The target was a bacterial cytotoxin, or possibly one domain of it: MRVARDPQFIREFTALPKTMQERATQKLALFLENPRHPSLRVKKMEGRGNVWEARITRDYRFTFEIIGDLCKLRRIGTHDILKRP

The starting binder was a nanobody, numbered sequentially rather than by an antibody scheme: QVQLQESGGGLVQPGGSLRLSCSASGSTSSIFEVGWYRQALGKQRELVANILLGLPANYIDSVKGRFTISRDNAKNMVYLQMNSLKPEDTAVYFCNAKAVGPRFGGRGSDYWGQGTQVTVSS

Predicted structure:
């Protein structure tokens, strides 16, 4: 597998509160090491093509796509990102 | 499937500088995180700095403002610039890389170099 991220993902990450950036980093590392970890609650989004979501905390999450052998990180933020994941 | 080799350690006086290098070879396109760890004699290995996916680097408080981690993906190099070195920075420094698994849903892998000694003494 390969990993990439959209420029929007980077902007949204840097806009998070610093304590949330630390938590997001821990969850992203866990996701990339072990995407099946139960705390991530990874699920495919219905009706959004090949877009998936994963949980950071109850209030924060990120979205990604799987394109062949590529995992592309798309959005990170509160539940509002699910309006345009 | 990733090999890491550190270099640049040595003996330096307090206040001095060193630049550590880490060369990565093998399946480097799968690497999602790079970092530097250190282990002082009689102590547990501790994180010093890391970079996840090119996001802003993370540093432990004791090295902020003095150390800079950077990554050159084209050369498969990771660096640690260490300035204003103190005797408490004396340790073996290890390069670390974490890689995604071969398939989505698979386990990633953790790779370590052999370490390079940094000694800060007058």
């Amino acid at each position: 597998m390969r990993v990439a991220r959209d420029p929007q993902f980077i902007r949204e990450f840097t806009a998070l509160p610093k304590t949330m950036q630390e938590r997001a980093t821990q969850k992203l590392a866990l996701f990339l090491e072990n995407p099946r970890h139960p705390s991530l609650r990874v699920k495919k989004m219905e009706g959004r093509g090949n877009v998936w979501e994963a949980r950071i905390t109850r209030d924060y999450r990120f979205t990604f796509e799987i394109i062949g052998d590529l995992c592309k990180l798309r959005r990170i933020g509160t539940h509002d990102i699910l309006k345009r994941p | 499937q990733v090999q890491l080799q550190e270099s640049g350690g040595g003996l330096v006086q307090p206040g001095g500088s060193l630049r550590l290098s880490c060369s990565a070879s093998g399946s480097t396109s799968s690497i999602f995180e790079v970092g530097w760890y250190r282990q002082a004699l009689g102590k547990q290995r501790e994180l010093v700095a890391n970079i996840l996916l090119g996001l802003p680097a993370n540093y432990i408080d004791s090295v902020k403002g003095r150390f800079t981690i950077s990554r050159d993906n084209a050369k498969n190099m990771v660096y640690l610039q260490m300035n204003s070195l103190k005797p408490e920075d004396t340790a073996v420094y290890f390069c670390n890389a974490k890689a995604v698994g071969p398939r989505f849903g698979g386990r990633g892998s953790d790779y370590w170099g052999q370490g390079t000694q940094v000694t800060v003494s007058s």

The site joined a helical face of the target, T25 to E33, with its N-terminal strand and an aromatic patch around F31, W52 and F64. The binder's CDR1 and CDR2 lay along the helix, while CDR3 reached the patch. Every structure and binding effect here was computed, and none was measured.

Each round altered the template, the best binder so far. Substituted positions belong to the binder, and the residues they touch belong to the target.

## Round 1

We began with L to G at position 55, which lay against F13, and P to W at 102, whose backbone bonded to M1. On this prediction, the pair would make binding far weaker. No reliable pose emerged, perhaps because glycine gave up hydrophobic contact or tryptophan disrupted the loop.

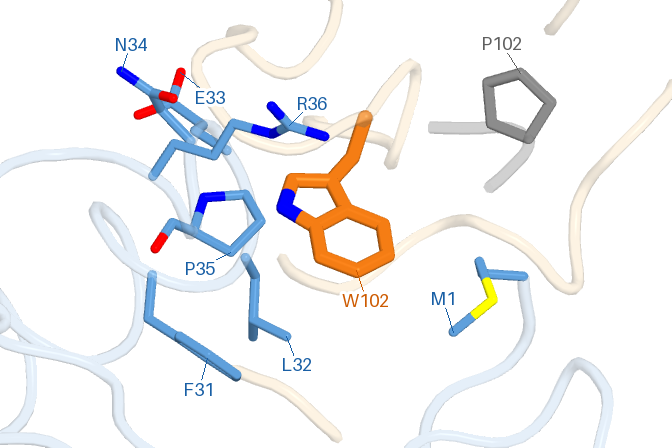
P to W at 102 on the template's pose near target M1 and P35, with old side chains gray, new ones orange and target residues blue. Only one of the repeated predictions is pictured each time, with dashes for its possible hydrogen bonds; the text counts only contacts that most of the models share.

## Round 2

Next came L to Y at position 52, which touched T25, L28 and A29, and G to F at 108, backbone-bonded to E33. Introducing them sharply lowered predicted affinity. The model found no convincing pose, and either ring could have been responsible.

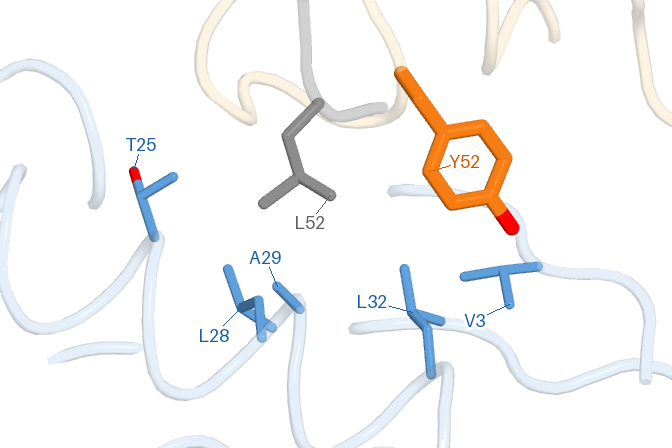
L to Y at 52, with target T25, L28 and A29.

## Round 3

F to Y at position 32, against L32 and E33, accompanied R to P at 107, against N34. In our computational screen, they weakened binding. Tyrosine kept only L32, proline made no lasting contact, and the binder's G108 lost its bond to E33. Proline may have distorted the loop.

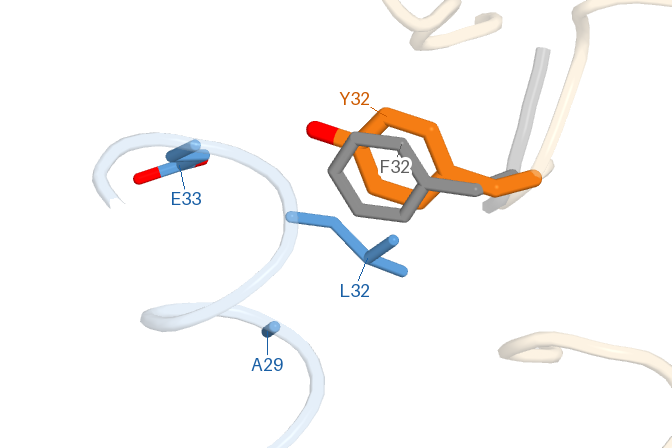
F to Y at 32, with target L32 and E33.

## Round 4

L to Y at position 53, which touched V3 and L32 and bonded to R5, joined R to H at 107, against N34, and G to F at 108, bonded to E33. With these made, predicted binding was much poorer. The pose was unresolved, as before with phenylalanine at 108, making that substitution a suspect.

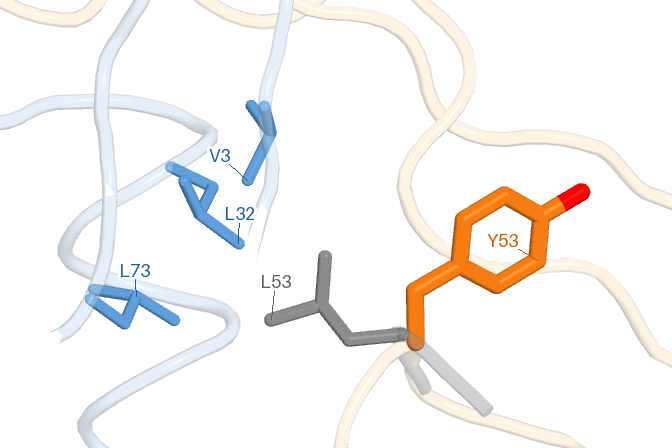
L to Y at 53 on the template's pose, with target V3 and L32.

## Round 5

We tried G to T at position 101, backbone-bonded to M1; F to V at 104, in the aromatic patch; and G to S at 106, grazing E33 and P35. The substitutions greatly reduced modelled affinity. No dependable pose remained, possibly because valine was too small for the patch.

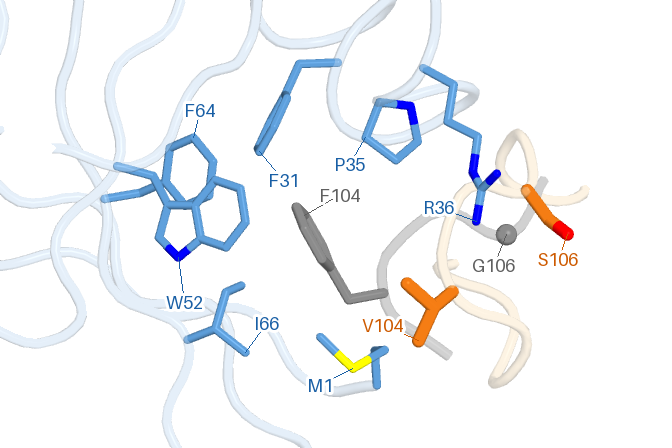
F to V at 104 and G to S at 106 on the template's pose, with target F31, P35 and W52.

## Round 6

S to N at position 30, brushing M1, came with F to W at 104, in the patch. On this prediction, binding would be about the same, so the template stayed. Tryptophan kept the patch contacts and added V42, suggesting room for a larger ring but no evident benefit.

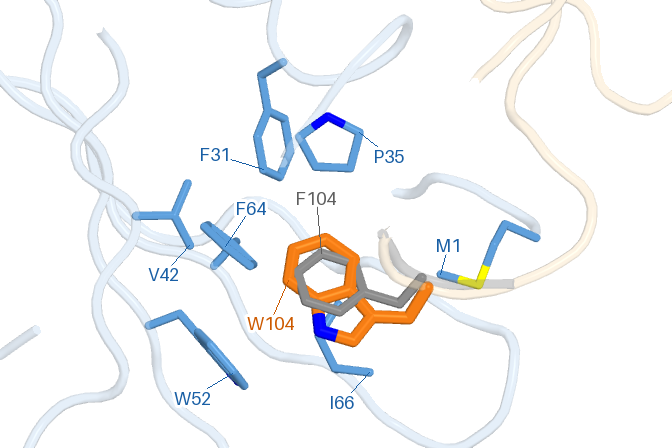
F to W at 104, with target F31, V42 and W52.

## Round 7

L to K at position 52, on the helix, was paired with G to E at 54, barely reaching R5. Introducing both lowered predicted affinity drastically. There was no trustworthy pose; lysine's charge probably suited the nonpolar helix face badly.

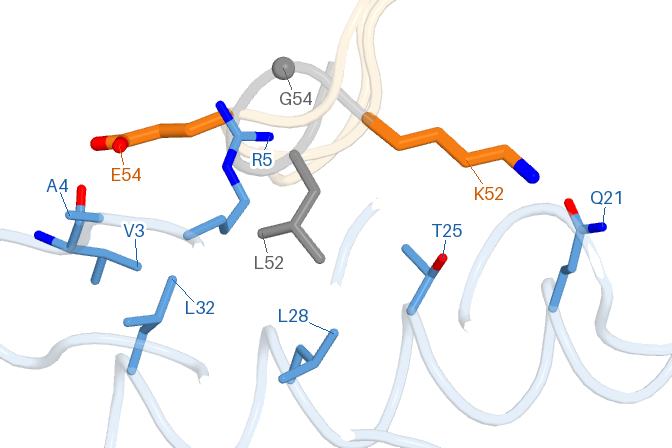
L to K at 52 and G to E at 54, with target R5 and L28.

## Round 8

Here we had S to A at position 29, grazing R2, and G to L at 108, bonded to E33. The screen predicted weaker binding. The binder changed pose, with leucine against P7 and alanine making no stable contact. The original backbone bond may have depended on glycine's flexibility.

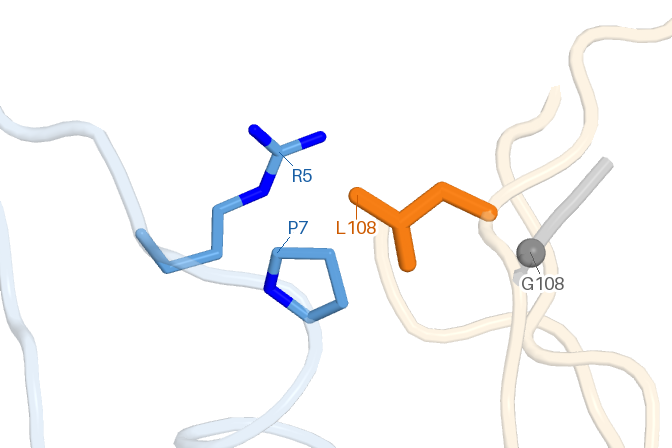
G to L at 108 near target R5 and P7, with the old binder laid onto the new pose.

## Round 9

This round combined F to M at position 32, against L32 and E33; P to L at 56, against F13 and T14; and V to I at 100, against M1 and L32. Binding was expected to be poorer. Methionine kept its partners, leucine traded T14 for Q21 and E22, and isoleucine traded L32 for V3. These shifts identified no single cause.

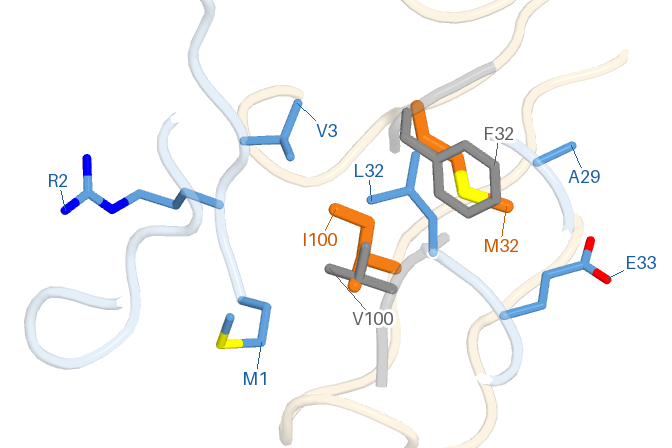
V to I at 100 and F to M at 32, with target M1, V3 and L32.

## Round 10

G to D at position 54, barely reaching R5, accompanied G to E at 106, grazing E33 and P35. The substitutions enhanced predicted affinity and became the template. Aspartate formed a salt bridge with R5, although the binder's L53 lost its backbone bond there. Glutamate remained peripheral, so the bridge was the likelier contributor.

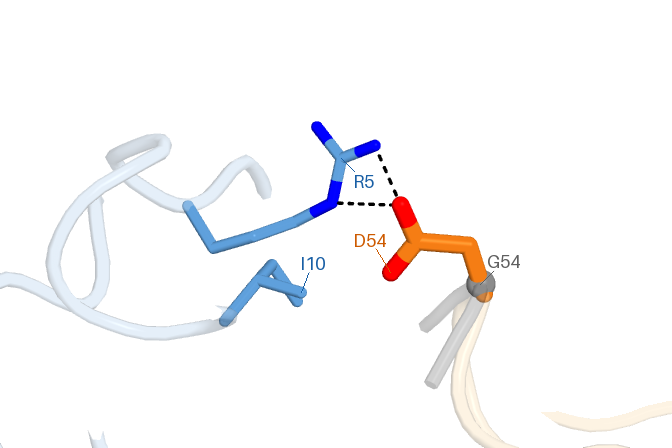
G to D at 54, with target R5 and I10.

## Round 11

S to R at position 29, brushing R2 and V3, joined F to I at 104, in the patch. On this prediction, binding would be weaker. Arginine found no steady partner, and isoleucine reached D69 but lost F31, W52 and F64. The patch apparently preferred a broad ring.

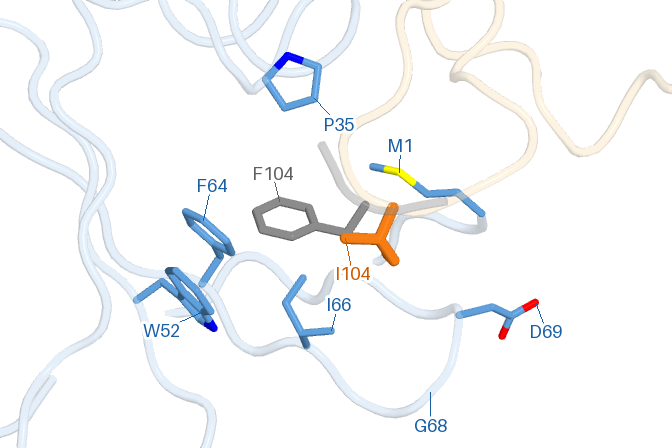
F to I at 104, with target W52, F64 and I66.

## Round 12

We tested E to M at position 33, grazing A29; L to F at 52, on the helix; and D to R at 110, then without a steady partner. Introducing them raised predicted affinity, and all were carried forward. Methionine met A29, phenylalanine reached L28, L32 and L73, and arginine formed a salt bridge with the target's E33. Nonpolar packing and complementary charge could both have helped.

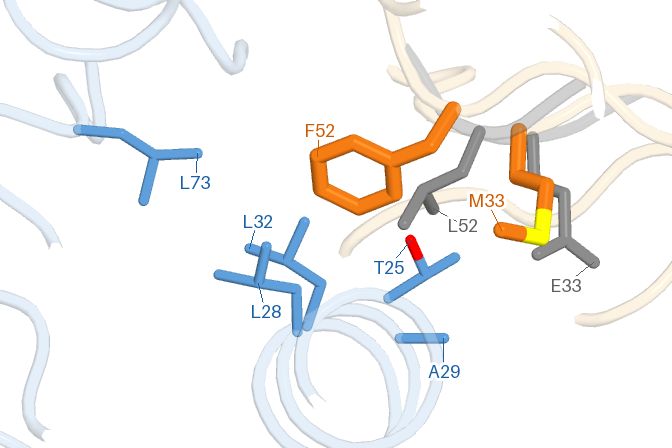
L to F at 52 and E to M at 33, with target L28, A29 and L32.

## Round 13

F to Y at position 32, touching V3, A29, L32 and E33, came with F to L at 52, against L28, L32 and L73, and D to N at 54, bridged to R5. The screen predicted weaker binding. Tyrosine again kept only L32, leucine held T25 and L28, and neutral asparagine lost the bridge. Any of these might have mattered.

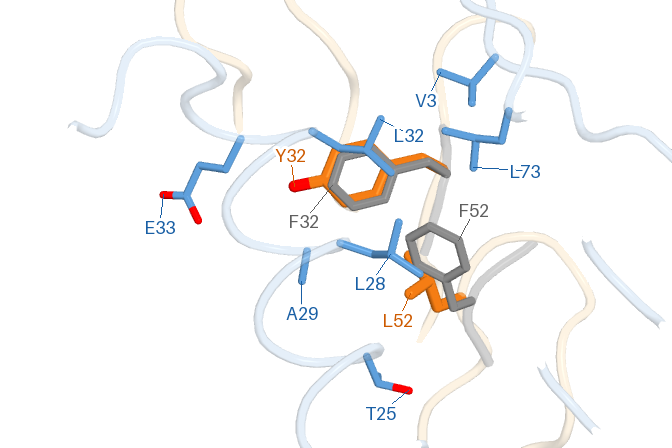
F to L at 52 and F to Y at 32, with target L28, L32 and E33.

## Round 14

F to K at position 52, on the helix, accompanied P to K at 102, backbone-bonded to M1. With both made, predicted binding was poorer. The backbone bond survived, but lysine at 52 touched only T25, pointing to lost hydrophobic packing.

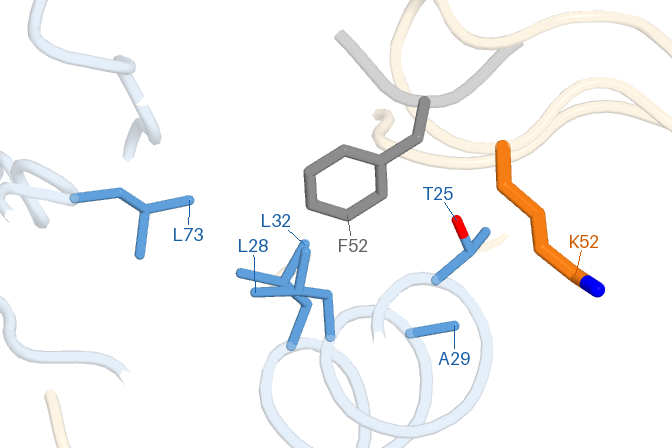
F to K at 52, with target T25, L28 and L32.

## Round 15

F to K at position 52, on the helix, returned with G to Q at 101, bonded to M1. The substitutions severely reduced modelled affinity. No credible pose appeared, as in round 5, hinting that 101 tolerated side chains poorly.

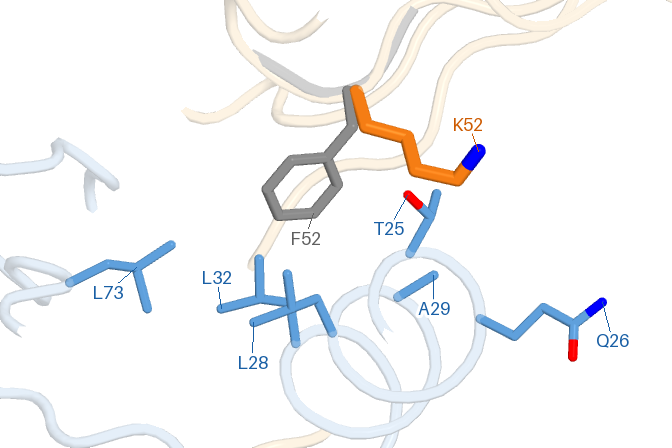
F to K at 52 on the template's pose, with target L28 and L32.

## Round 16

F to W at position 52, on the helix, joined G to E at 105, whose backbone bonded to R36. On this prediction, binding would be far weaker. Glutamate added a salt bridge with R36, while tryptophan lost L32 and L73. The ring may have fitted poorly, though the contacts hardly explained so large a drop.

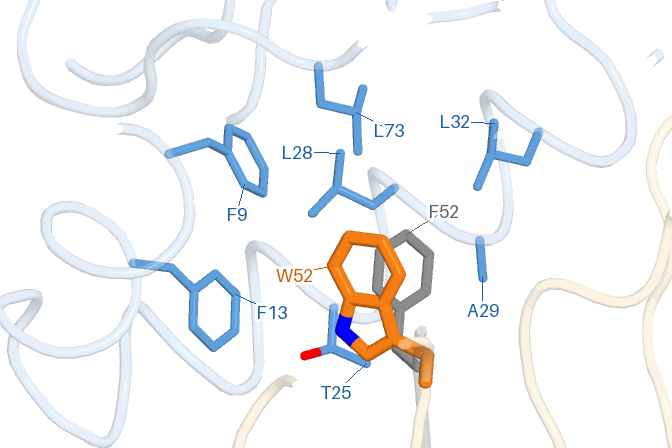
F to W at 52, with target T25, L28 and L32.

## Round 17

S to Y at position 29, brushing M1 and R2, came with V to I at 100, against M1, V3 and L32. Introducing them raised predicted affinity, giving a new template. Tyrosine lay against R2, isoleucine kept only M1, and the binder's F52 exchanged L73 for T25 and A29. A ring beside arginine plausibly helped, though neither substitution was tested alone.

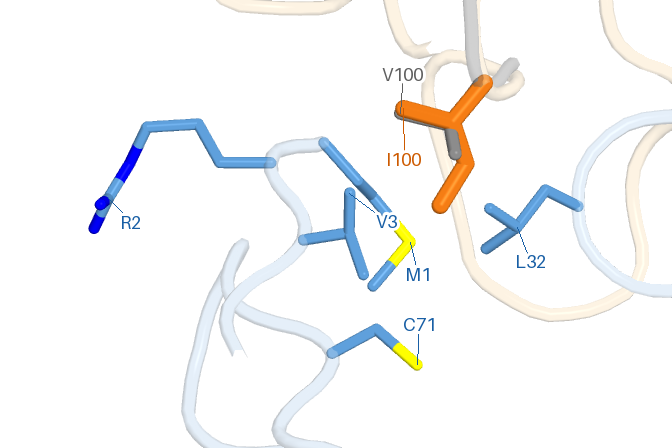
V to I at 100, with target M1, V3 and L32.

## Round 18

F to D at position 52, on the helix, accompanied R to K at 107, against N34. The screen predicted much weaker binding. Lysine kept N34, but aspartate left the helix to pair with R5. That salt bridge apparently could not replace the nonpolar packing.

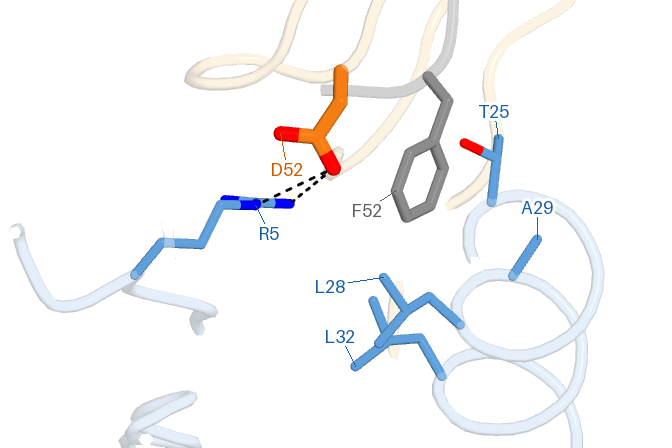
F to D at 52, with target R5, L28 and L32.

## Round 19

I to K at position 100, against M1, joined P to L at 102, grazing M1. Binding was expected to be much poorer. Both hydrogen-bonded to M1's backbone and lysine also touched R2 and V3, but the binder's F104 lost W52 and its F52 lost T25 and A29. Lysine's charge near R2 may have been costly.

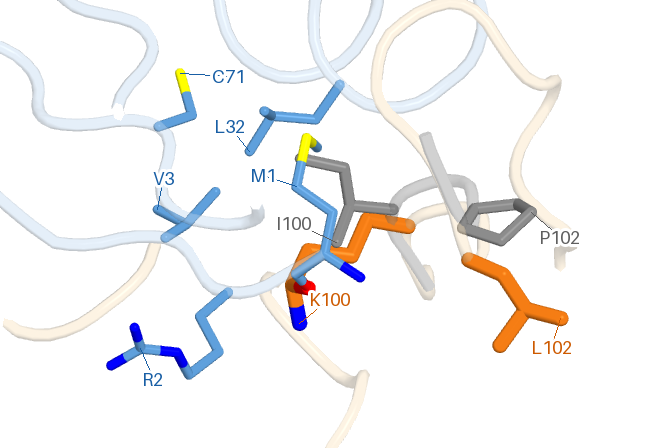
I to K at 100 and P to L at 102, with target M1, R2 and V3.

## What the target wanted

The best design came from round 17 and was predicted to bind far better than the start, with a confidently modelled interface: QVQLQESGGGLVQPGGSLRLSCSASGSTYSIFMVGWYRQALGKQRELVANIFLDLPANYIDSVKGRFTISRDNAKNMVYLQMNSLKPEDTAVYFCNAKAIGPRFGERGSRYWGQGTQVTVSS

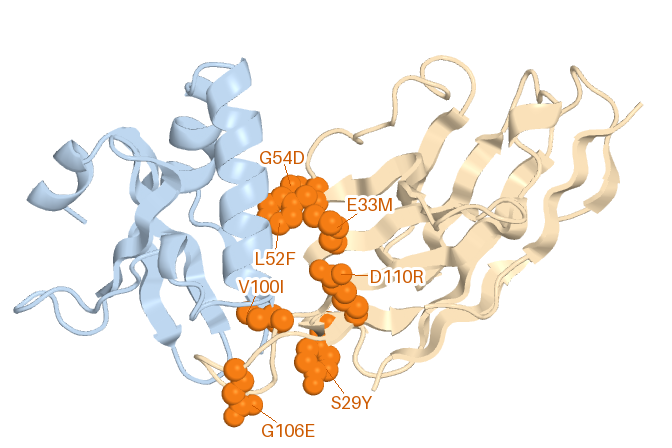
The final complex, target pale blue and binder pale orange, with side chains differing from the start as orange spheres.

The predictions favored phenylalanine at binder positions 32 and 52 against the helix, and phenylalanine or tryptophan at 104 in the aromatic patch. Around these, they favored D54 opposite the target's R5, R110 opposite its E33, Y29 beside its R2, and nonpolar side chains at 55 and 100 against its F13 and M1. Binder glycines 101, 105 and 108 supplied backbone bonds and seemed best left alone.

They disfavored charge at 52 or 100, tyrosine at 32, aliphatic replacements at 104, and new salt bridges gained at the expense of hydrophobic packing. Because substitutions always came in groups, each preference remained an inference.